# Fitting a minibinder to a DUF7426 family protein

A lone phenylalanine stands out among the many small alanines, valines and threonines of a largely helical site on a DUF7426 family protein from Brachybacterium massiliense. This site was the target for a 79-residue minibinder. Every structure and binding effect described here was computed rather than measured.

Target sequence: MKDLSAFAADTLDINLGRGRKVSIDPPSAADGAKLAALVTLGAAVATNDVNDGVNAIAQNLLKDLDTEGLHRLAVGDAYDTMLEQGWPGKDVETVCTYATYYWTFGEDTADQILESREKGPRGKLRRRGRN

Starting binder: MSREERRAVRRAMREIRRLLREAEKRGDPGEVFIAEMGLDLLSFYAKNGEFPPPYALGSNPEKLELYLKRIRLLREARR

Predicted structure:
């Protein structure tokens, strides 16, 4: 029997300090596919390569998605855990953003993107501590 | 990354920031989400000279194939 346990998807464990820890299960195949589609849309925006066909598919995917729906794609039931424990909205957003990139690109990319948001001019909202 | 390419990337970032402001005014979280992702990916490209490679996109091979197809298109478009 082939043992592939070392290659199985593990939980994403996040520690924000101050007793704020959360464990995030890998997304289902269906939710992972939606995350991948969202990333594809972001990439199309990044290269100014949005056409009517791609945009129509994207809008159908994003139709009726609110902030909670987008967060739940990346963190699943951990979203409820964070809300029940009263996490600040900024911390929930940070975790959901990181998880999105973690599941789609892996840890190294997710780390770099989050760090770029913190240090760059685009991080103006984070410097204020509010949205 | 060439100087010409870097300048084109900076111009594209300014365009996406404009789109983000418009999406925020409309109050559309999906548009905001996508615009922010676009800016993140373009920033990654500016820093590293390439877009991030796909990694664990879940277990849906159809969506992984779609993602890889879009990444190839994006790499072609930067030329």
């Amino acid at each position: 029997m082939k043992d592939l346990s070392a290659f199985a998807a593990d939980t994403l464990d996040i520690n924000l300090g101050r007793g704020r820890k959360v464990s995030i299960d890998p997304p289902s195949a269906a939710d992972g596919a939606k995350l991948a589609a969202l990333v594809t849309l972001g990439a199309a925006v990044a290269t100014n390569d949005v056409n009517d066909g791609v945009n129509a598919i994207a809008q159908n995917l994003l139709k009726d998605l609110d902030t909670e729906g987008l967060h739940r794609l990346a963190v699943g039931d951990a979203y409820d855990t964070m809300l029940e424990q009263g996490w600040p909205g900024k911390d929930v957003e940070t975790v959901c953003t990181y998880a999105t990139y973690y599941w789609t690109f892996g840890e190294d990319t997710a780390d770099q993107i989050l760090e770029s948001r913190e240090k760059g001019p685009r991080g103006k909202l984070r410097r204020r501590g509010r949205n | 990354m060439s100087r010409e390419e870097r300048r084109a990337v900076r111009r594209a970032m300014r365009e996406i920031r404009r789109l983000l402001r418009e999406a925020e005014k409309r109050g559309d979280p999906g548009e905001v989400f996508i615009a922010e992702m676009g800016l993140d990916l373009l920033s990654f490209y500016a820093k590293n000279g390439e877009f991030p490679p796909p990694y664990a996109l879940g277990s849906n091979p159809e969506k992984l194939e779609l993602y890889l197809k879009r990444i190839r298109l994006l790499r072609e478009a930067r030329r």

In the starting model, the binder's second helix ran across the site, with Leu41 against that phenylalanine, target Phe105. Each candidate was made from the working design, the best binder so far, and compared with it.

## K63I

Lys63, in the binder's fourth helix, only grazed target Ala36. Of the starting design and the K63I candidate, the better predicted binder was the candidate, which became the working design.

Ile63 rested against target Val39 and Thr40. A branched hydrocarbon probably suited this uncharged surface better than a flexible, charged lysine.

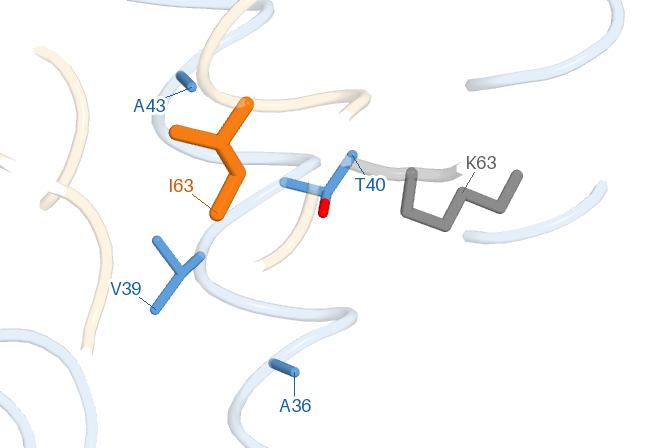
K63I near target Ala36, Val39, Thr40 and Ala43, with the old side chain gray, the new one orange and target residues blue. The close-ups each come from a single predicted structure, whose polar contacts are dashed; the discussion ignores those that don't recur across predictions.

## N48Y and N60L

Binder Asn48, in the second helix, hydrogen-bonded to target Gln112, and Asn60, in a loop, to target Thr40. Assessed against the target, the candidate showed a predicted loss in affinity and was set aside.

Tyr48 still touched Gln112 and Leu60 met target Ala36, but both hydrogen bonds were gone. Packing alone apparently did not make up for them.

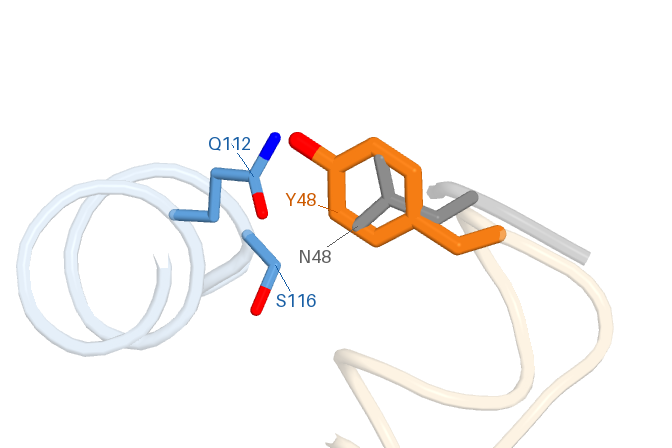
N48Y beside target Gln112 and Ser116.

## E36Q

Glu36, in the binder's second helix, made only glancing contact with target Tyr101 and Arg117. The E36Q candidate was predicted to be about as good a binder as the working design, which stayed in place.

Gln36 lay against Arg117. The acid's charge seemed to matter little at this point.

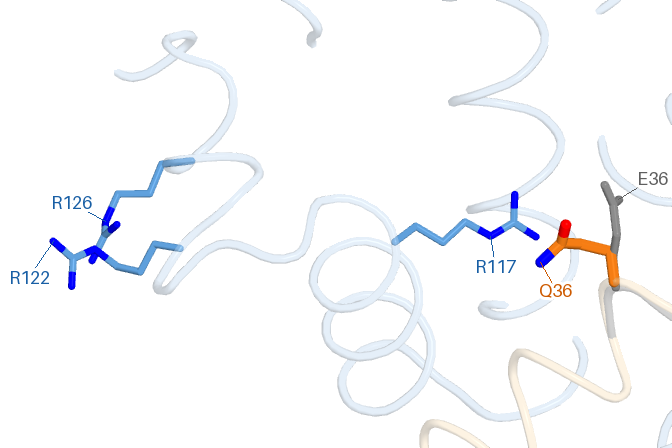
E36Q with target Arg117, Arg122 and Arg126.

## L39V and F51M

Binder Leu39, in the second helix, brushed target Arg122, and Phe51, in the following loop, brushed Ala46. Carrying L39V and F51M, the binder was predicted to be weaker, and neither was kept.

Neither new residue held a steady target contact. The old contacts had been so light that their loss explained little.

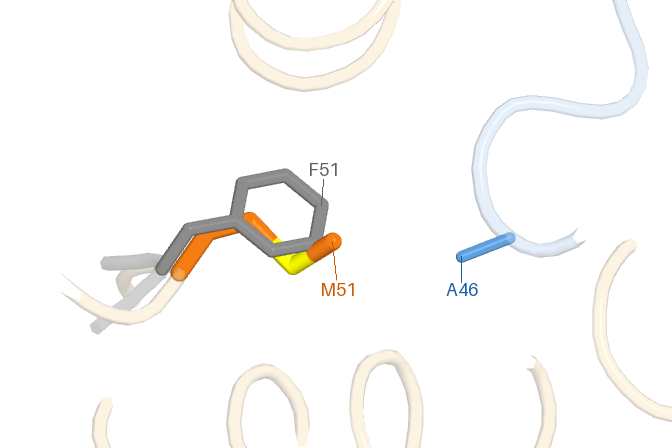
F51M near target Ala46.

## I16H, L39M and K69R

Ile16, in the binder's first helix, leaned on target Val45, Leu39 skimmed Arg122, and Lys69, in the fourth helix, formed a salt bridge with target Asp49. Following these substitutions, the binder was expected to bind less tightly, so the working design stood.

His16 still met Val45, Met39 had no steady partner, and Arg69 scarcely reached Asp49. The lost salt bridge or a polar ring against valine could have been responsible.

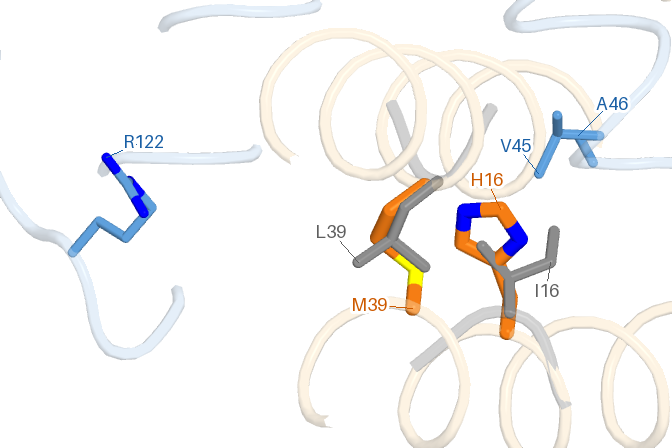
I16H and L39M with target Val45, Ala46 and Arg122.

## G38A and F44Y

In the binder's second helix, Gly38 hovered near target Gly42, Val45 and Ala46, while Phe44 lay against Thr109 and Gln112. Between the working design and this candidate, the prediction favored the candidate, and both substitutions were carried forward.

Ala38 settled against Val45 and Ala46, and Tyr44 kept the old ring's partners. Binder Ile34 and Leu41 now also reached target Gly42. The added methyl may have filled a gap and steadied the helix, while tyrosine suited a polar patch, but their shares could not be separated.

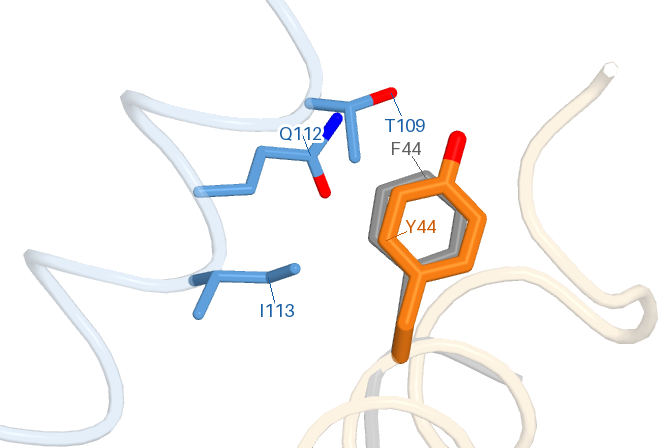
F44Y beside target Thr109, Gln112 and Ile113.

## E15R, E36Q and L74F

Glu15, in the binder's first helix, had no steady partner. Glu36 now sat near the like charge of target Glu93, and Leu74, in the fourth helix, touched target Thr47. The candidate showed a computed gain in affinity and became the working design.

Arg15 hydrogen-bonded to the backbone of target Val45 and Ala46 and touched target Asn48. Gln36 met Arg117, Phe74 stayed on Thr47, and binder Arg70 gained a hydrogen bond to the backbone of target Asp49. Arginine suits the exposed carbonyls near a helix end, and relief of repulsion may have helped, though E36Q alone had earlier changed little.

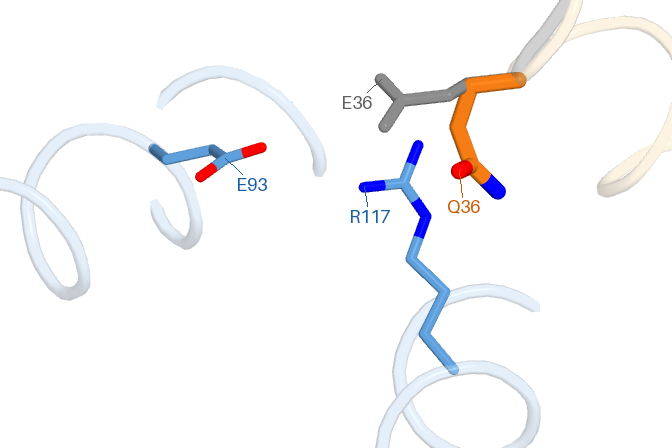
E36Q with target Glu93 and Arg117.

## Q36W, Y44K and N48Y

Along the binder's second helix, Gln36 touched target Arg117, Tyr44 touched Thr109 and Gln112, and Asn48 hydrogen-bonded to Gln112. This candidate was predicted to be a far worse binder than the working design and was dropped.

Lys44 and Tyr48 hydrogen-bonded to target Gln112 and Glu115 respectively, while Trp36 made little contact. The binder shifted, pulling its Ile34 and Met37 off target Gly42. New peripheral bonds apparently could not offset a disturbed center.

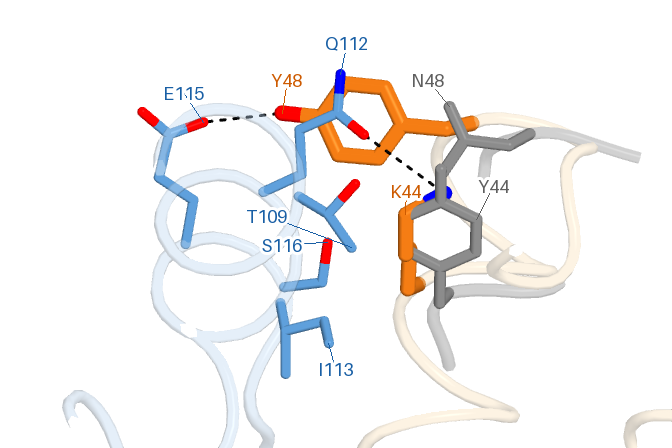
Y44K and N48Y with target Thr109, Gln112, Ile113, Glu115 and Ser116.

## R15K, K47E and A56V

Binder Arg15 held the backbone of target Val45 and Ala46, and Lys47, in the second helix, grazed Gln112. Ala56, in the third helix, touched target Thr104 and shared a backbone hydrogen bond with it. With all three substitutions, the binder was predicted to be weaker, and none was retained.

Glu47 gained a hydrogen bond to target Ser116 and a salt bridge with Lys119. However, Lys15 bonded to target Asn48 instead of the backbone, and Val56 touched Thr104 without the hydrogen bond. The lost backbone bonds probably outweighed the gains.

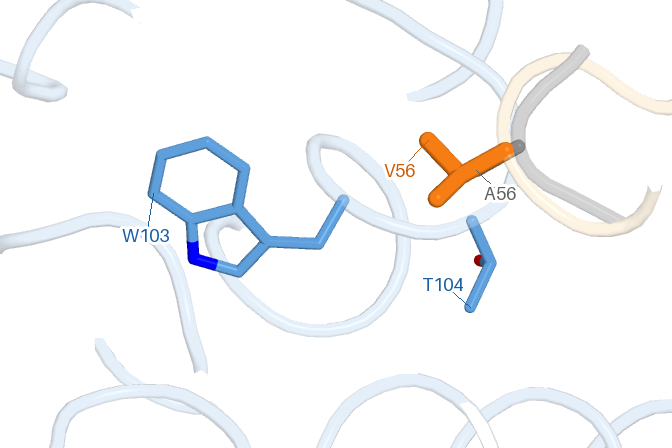
A56V beside target Trp103 and Thr104.

## E4R and Y55L

Glu4, in the binder's first helix, had no steady target contact, while Tyr55, in the third, rested on target Phe105. Following E4R and Y55L, the binder was expected to bind about as tightly as the working design, which was kept.

Arg4 likewise found no partner, and Leu55 still met Phe105. That contact seemed to need hydrophobic surface rather than a ring.

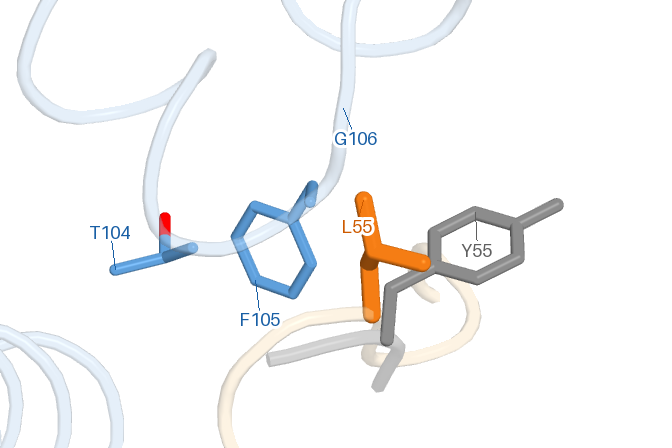
Y55L with target Thr104, Phe105 and Gly106.

## R15Q, F51Q and I63V

Binder Arg15 bonded to the target backbone, Phe51 now covered target Ala46 and Thr47, and Ile63 sat against Ala36, Ala37 and Val54. Of the two designs, the better predicted binder by far was the working design, so it remained.

None of the replacements kept a steady contact, and the binder moved. Shorter or more polar side chains had probably released several anchors at once.

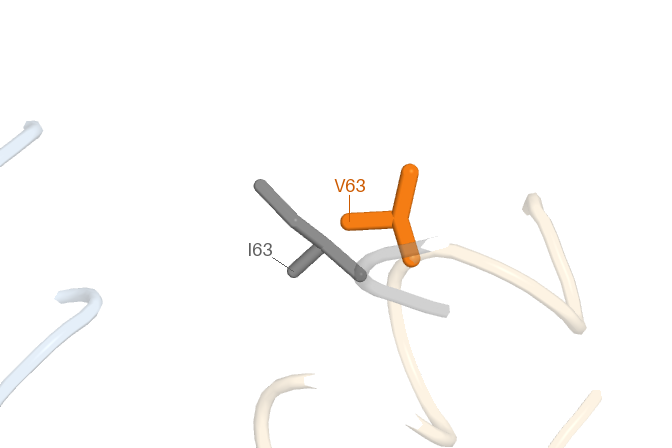
I63V, with the old binder laid onto the new pose and no target residue close enough to draw.

## R15E and I34V

Alongside the backbone bonds of binder Arg15, Ile34 in the second helix contacted target Leu41, Gly42 and Leu62. The prediction for this candidate was a loss in affinity, and it was not adopted.

Glu15, unable to donate hydrogen bonds to carbonyls, had no steady partner. Val34 exchanged Gly42 for Val45, and binder Met37 and Leu41 also left Gly42. Either the lost bonds or the altered packing could account for the result.

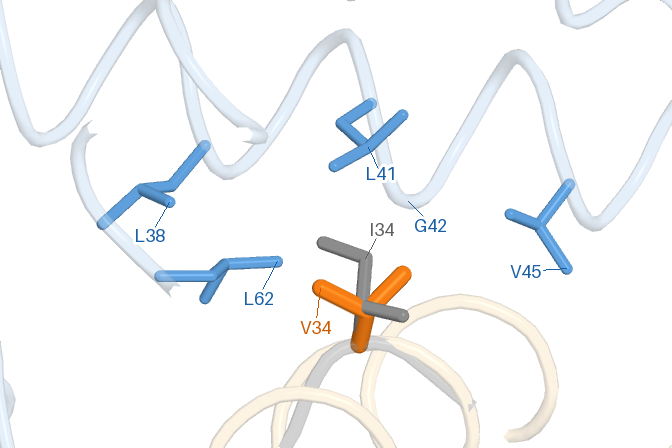
I34V among target Leu38, Leu41, Gly42, Val45 and Leu62.

## P29A, G30N and P52M

Early in the binder's second helix, Pro29 skimmed target Thr67, and Gly30 skimmed Leu62 and Leu70. Pro52, in a loop, lay against target Phe105 and Thr109. The candidate was predicted to bind much worse than the working design and was discarded.

Ala29 changed little, Asn30 bonded to the backbone of target Leu62 and Leu65, and Met52 additionally reached Ile113, although binder Ile34 left Gly42. The contacts did not explain so large a loss. Replacing prolines and a glycine may have disturbed the binder's own shape.

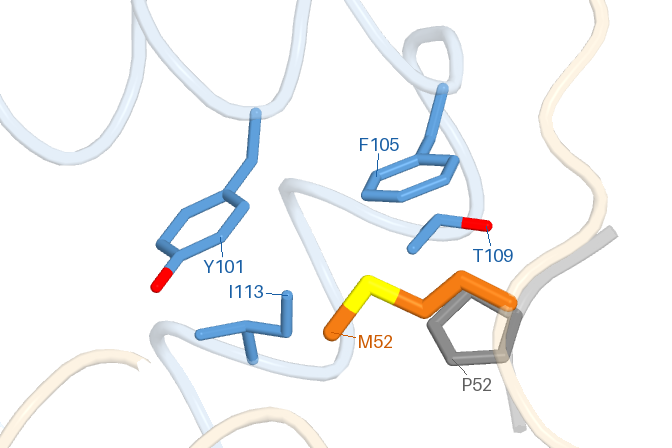
P52M with target Tyr101, Phe105, Thr109 and Ile113.

## Q36F, D40S and P54D

Binder Gln36 touched target Arg117, and Pro54, in a loop, brushed Thr104 and Phe105. Asp40, in the second helix, hydrogen-bonded to target Tyr101, touched Ile113 and formed a salt bridge with Arg117. Carrying these substitutions, the binder was modelled as far weaker, and the working design stayed.

Phe36 spread across target Lys90, Glu93 and Arg117, Ser40 merely touched Arg117, and Asp54 had no steady contact. The binder shifted. Losing the carboxylate that linked Tyr101 and Arg117 was a plausible cause, though it was not tested alone.

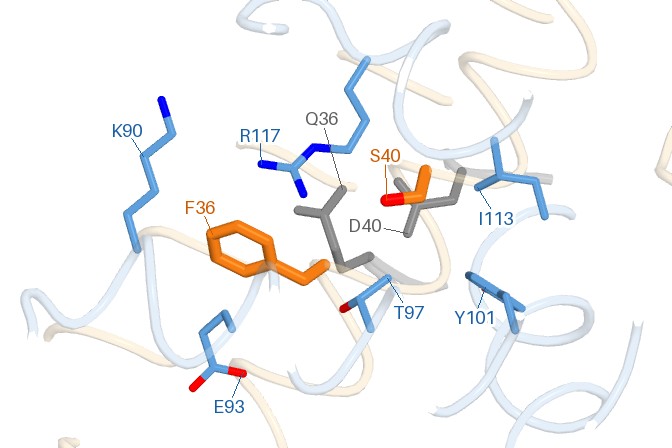
D40S and Q36F with target Lys90, Glu93, Thr97, Tyr101, Ile113 and Arg117.

## P29L, I34L and I63M

Binder Pro29 grazed target Thr67, Ile34 met Leu41, Gly42 and Leu62, and Ile63 met Ala36, Ala37 and Val54. After these substitutions, the binder was expected to bind much less tightly, and all were rejected.

Leu29 gained firmer contact with Thr67, but Leu34 gave up Gly42 and Leu62 for Leu38, and Met63 lost Val54. The hydrogen bonds from binder Asn48 and Arg70 also disappeared. Side-chain shape seemed to matter as well as hydrophobicity.

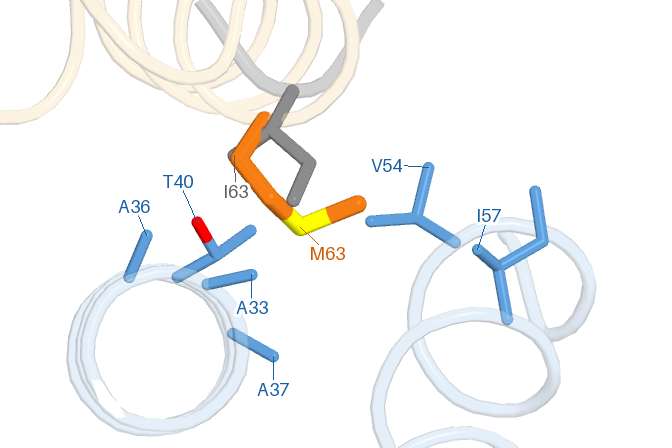
I63M near target Ala33, Ala36, Ala37, Thr40, Val54 and Ile57.

## P52E and R70P

Binder Pro52 rested on target Phe105 and Thr109. Arg70, in the fourth helix, lay along target Ala43 and Ala44 and bonded to the Asp49 backbone. Of the candidate and the working design, the latter was much the better predicted binder and was retained.

Glu52 kept the same neighbors, Pro70 touched Ala44 and Asp49 without the hydrogen bond, and the binder shifted. Proline may have distorted the helix, and an acid was probably unwelcome beside Phe105.

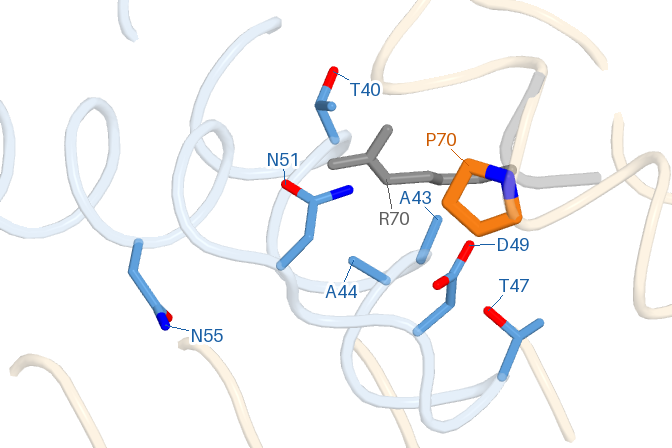
R70P with target Thr40, Ala43, Ala44, Thr47, Asp49, Asn51 and Asn55.

## I16V and P52F

Binder Ile16 contacted target Val45 and Ala46, and Pro52 contacted Phe105 and Thr109. The candidate showed a large computed loss in affinity and was not carried forward.

Val16 scarcely reached its partners, while Phe52 pushed in among target Val39, Tyr101, Phe105 and Ile113. The binder moved, and its Ile34 and Met37 left Gly42. The ring may have wedged the surfaces apart, although the shortened residue 16 could also have contributed.

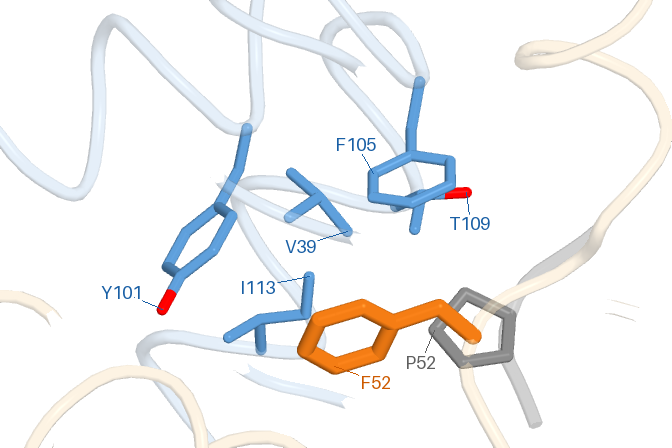
P52F among target Val39, Tyr101, Phe105, Thr109 and Ile113.

## What the predictions favored

The best design carried E15R, E36Q, G38A, F44Y, K63I and L74F. It was predicted to bind far better than the starting design, with a confidently modelled interface.

Final binder: MSREERRAVRRAMRRIRRLLREAEKRGDPGEVFIAQMALDLLSYYAKNGEFPPPYALGSNPEILELYLKRIRLFREARR

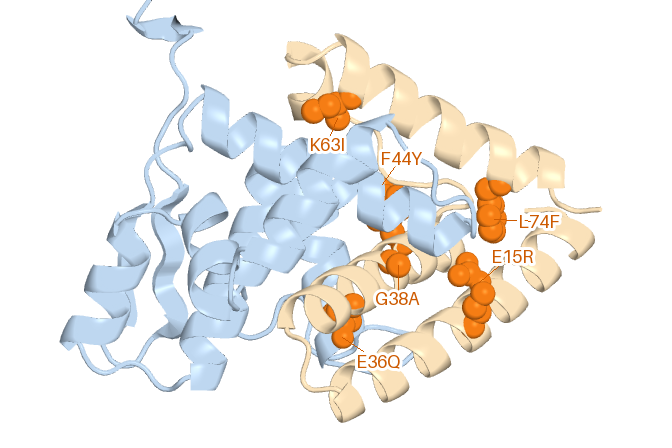
The final complex, with the target pale blue, the binder pale orange and side chains that differ from the start as orange spheres.

The predictions favored close hydrophobic packing along the target helix from Ala36 to Ala46. Binder Ile34, Met37 and Leu41 surrounded target Gly42, the small Ala38 and Ile16 met Val45 and Ala46, and Phe51 and Phe74 covered Thr47. Isoleucine at 63 was the only gain traced to a single substitution. Beside target Phe105, compact proline was preferred at binder position 52, while 55 accepted tyrosine or leucine.

The favored polar anchors were binder Asp40 for target Tyr101 and Arg117, Asn48 for Gln112 with Tyr44 alongside, and Arg15, Ala56 and Arg70 for the target backbone. Position 36 accepted glutamate or glutamine.

Because most substitutions came in groups, the warnings were inferences. The predictions disfavored aromatic bulk at 36, 48 and 52, shortening or reshaping the isoleucines, proline within the fourth helix, and giving up backbone hydrogen bonds. Extra contacts at the rim did not rescue candidates that loosened the fit around target Gly42.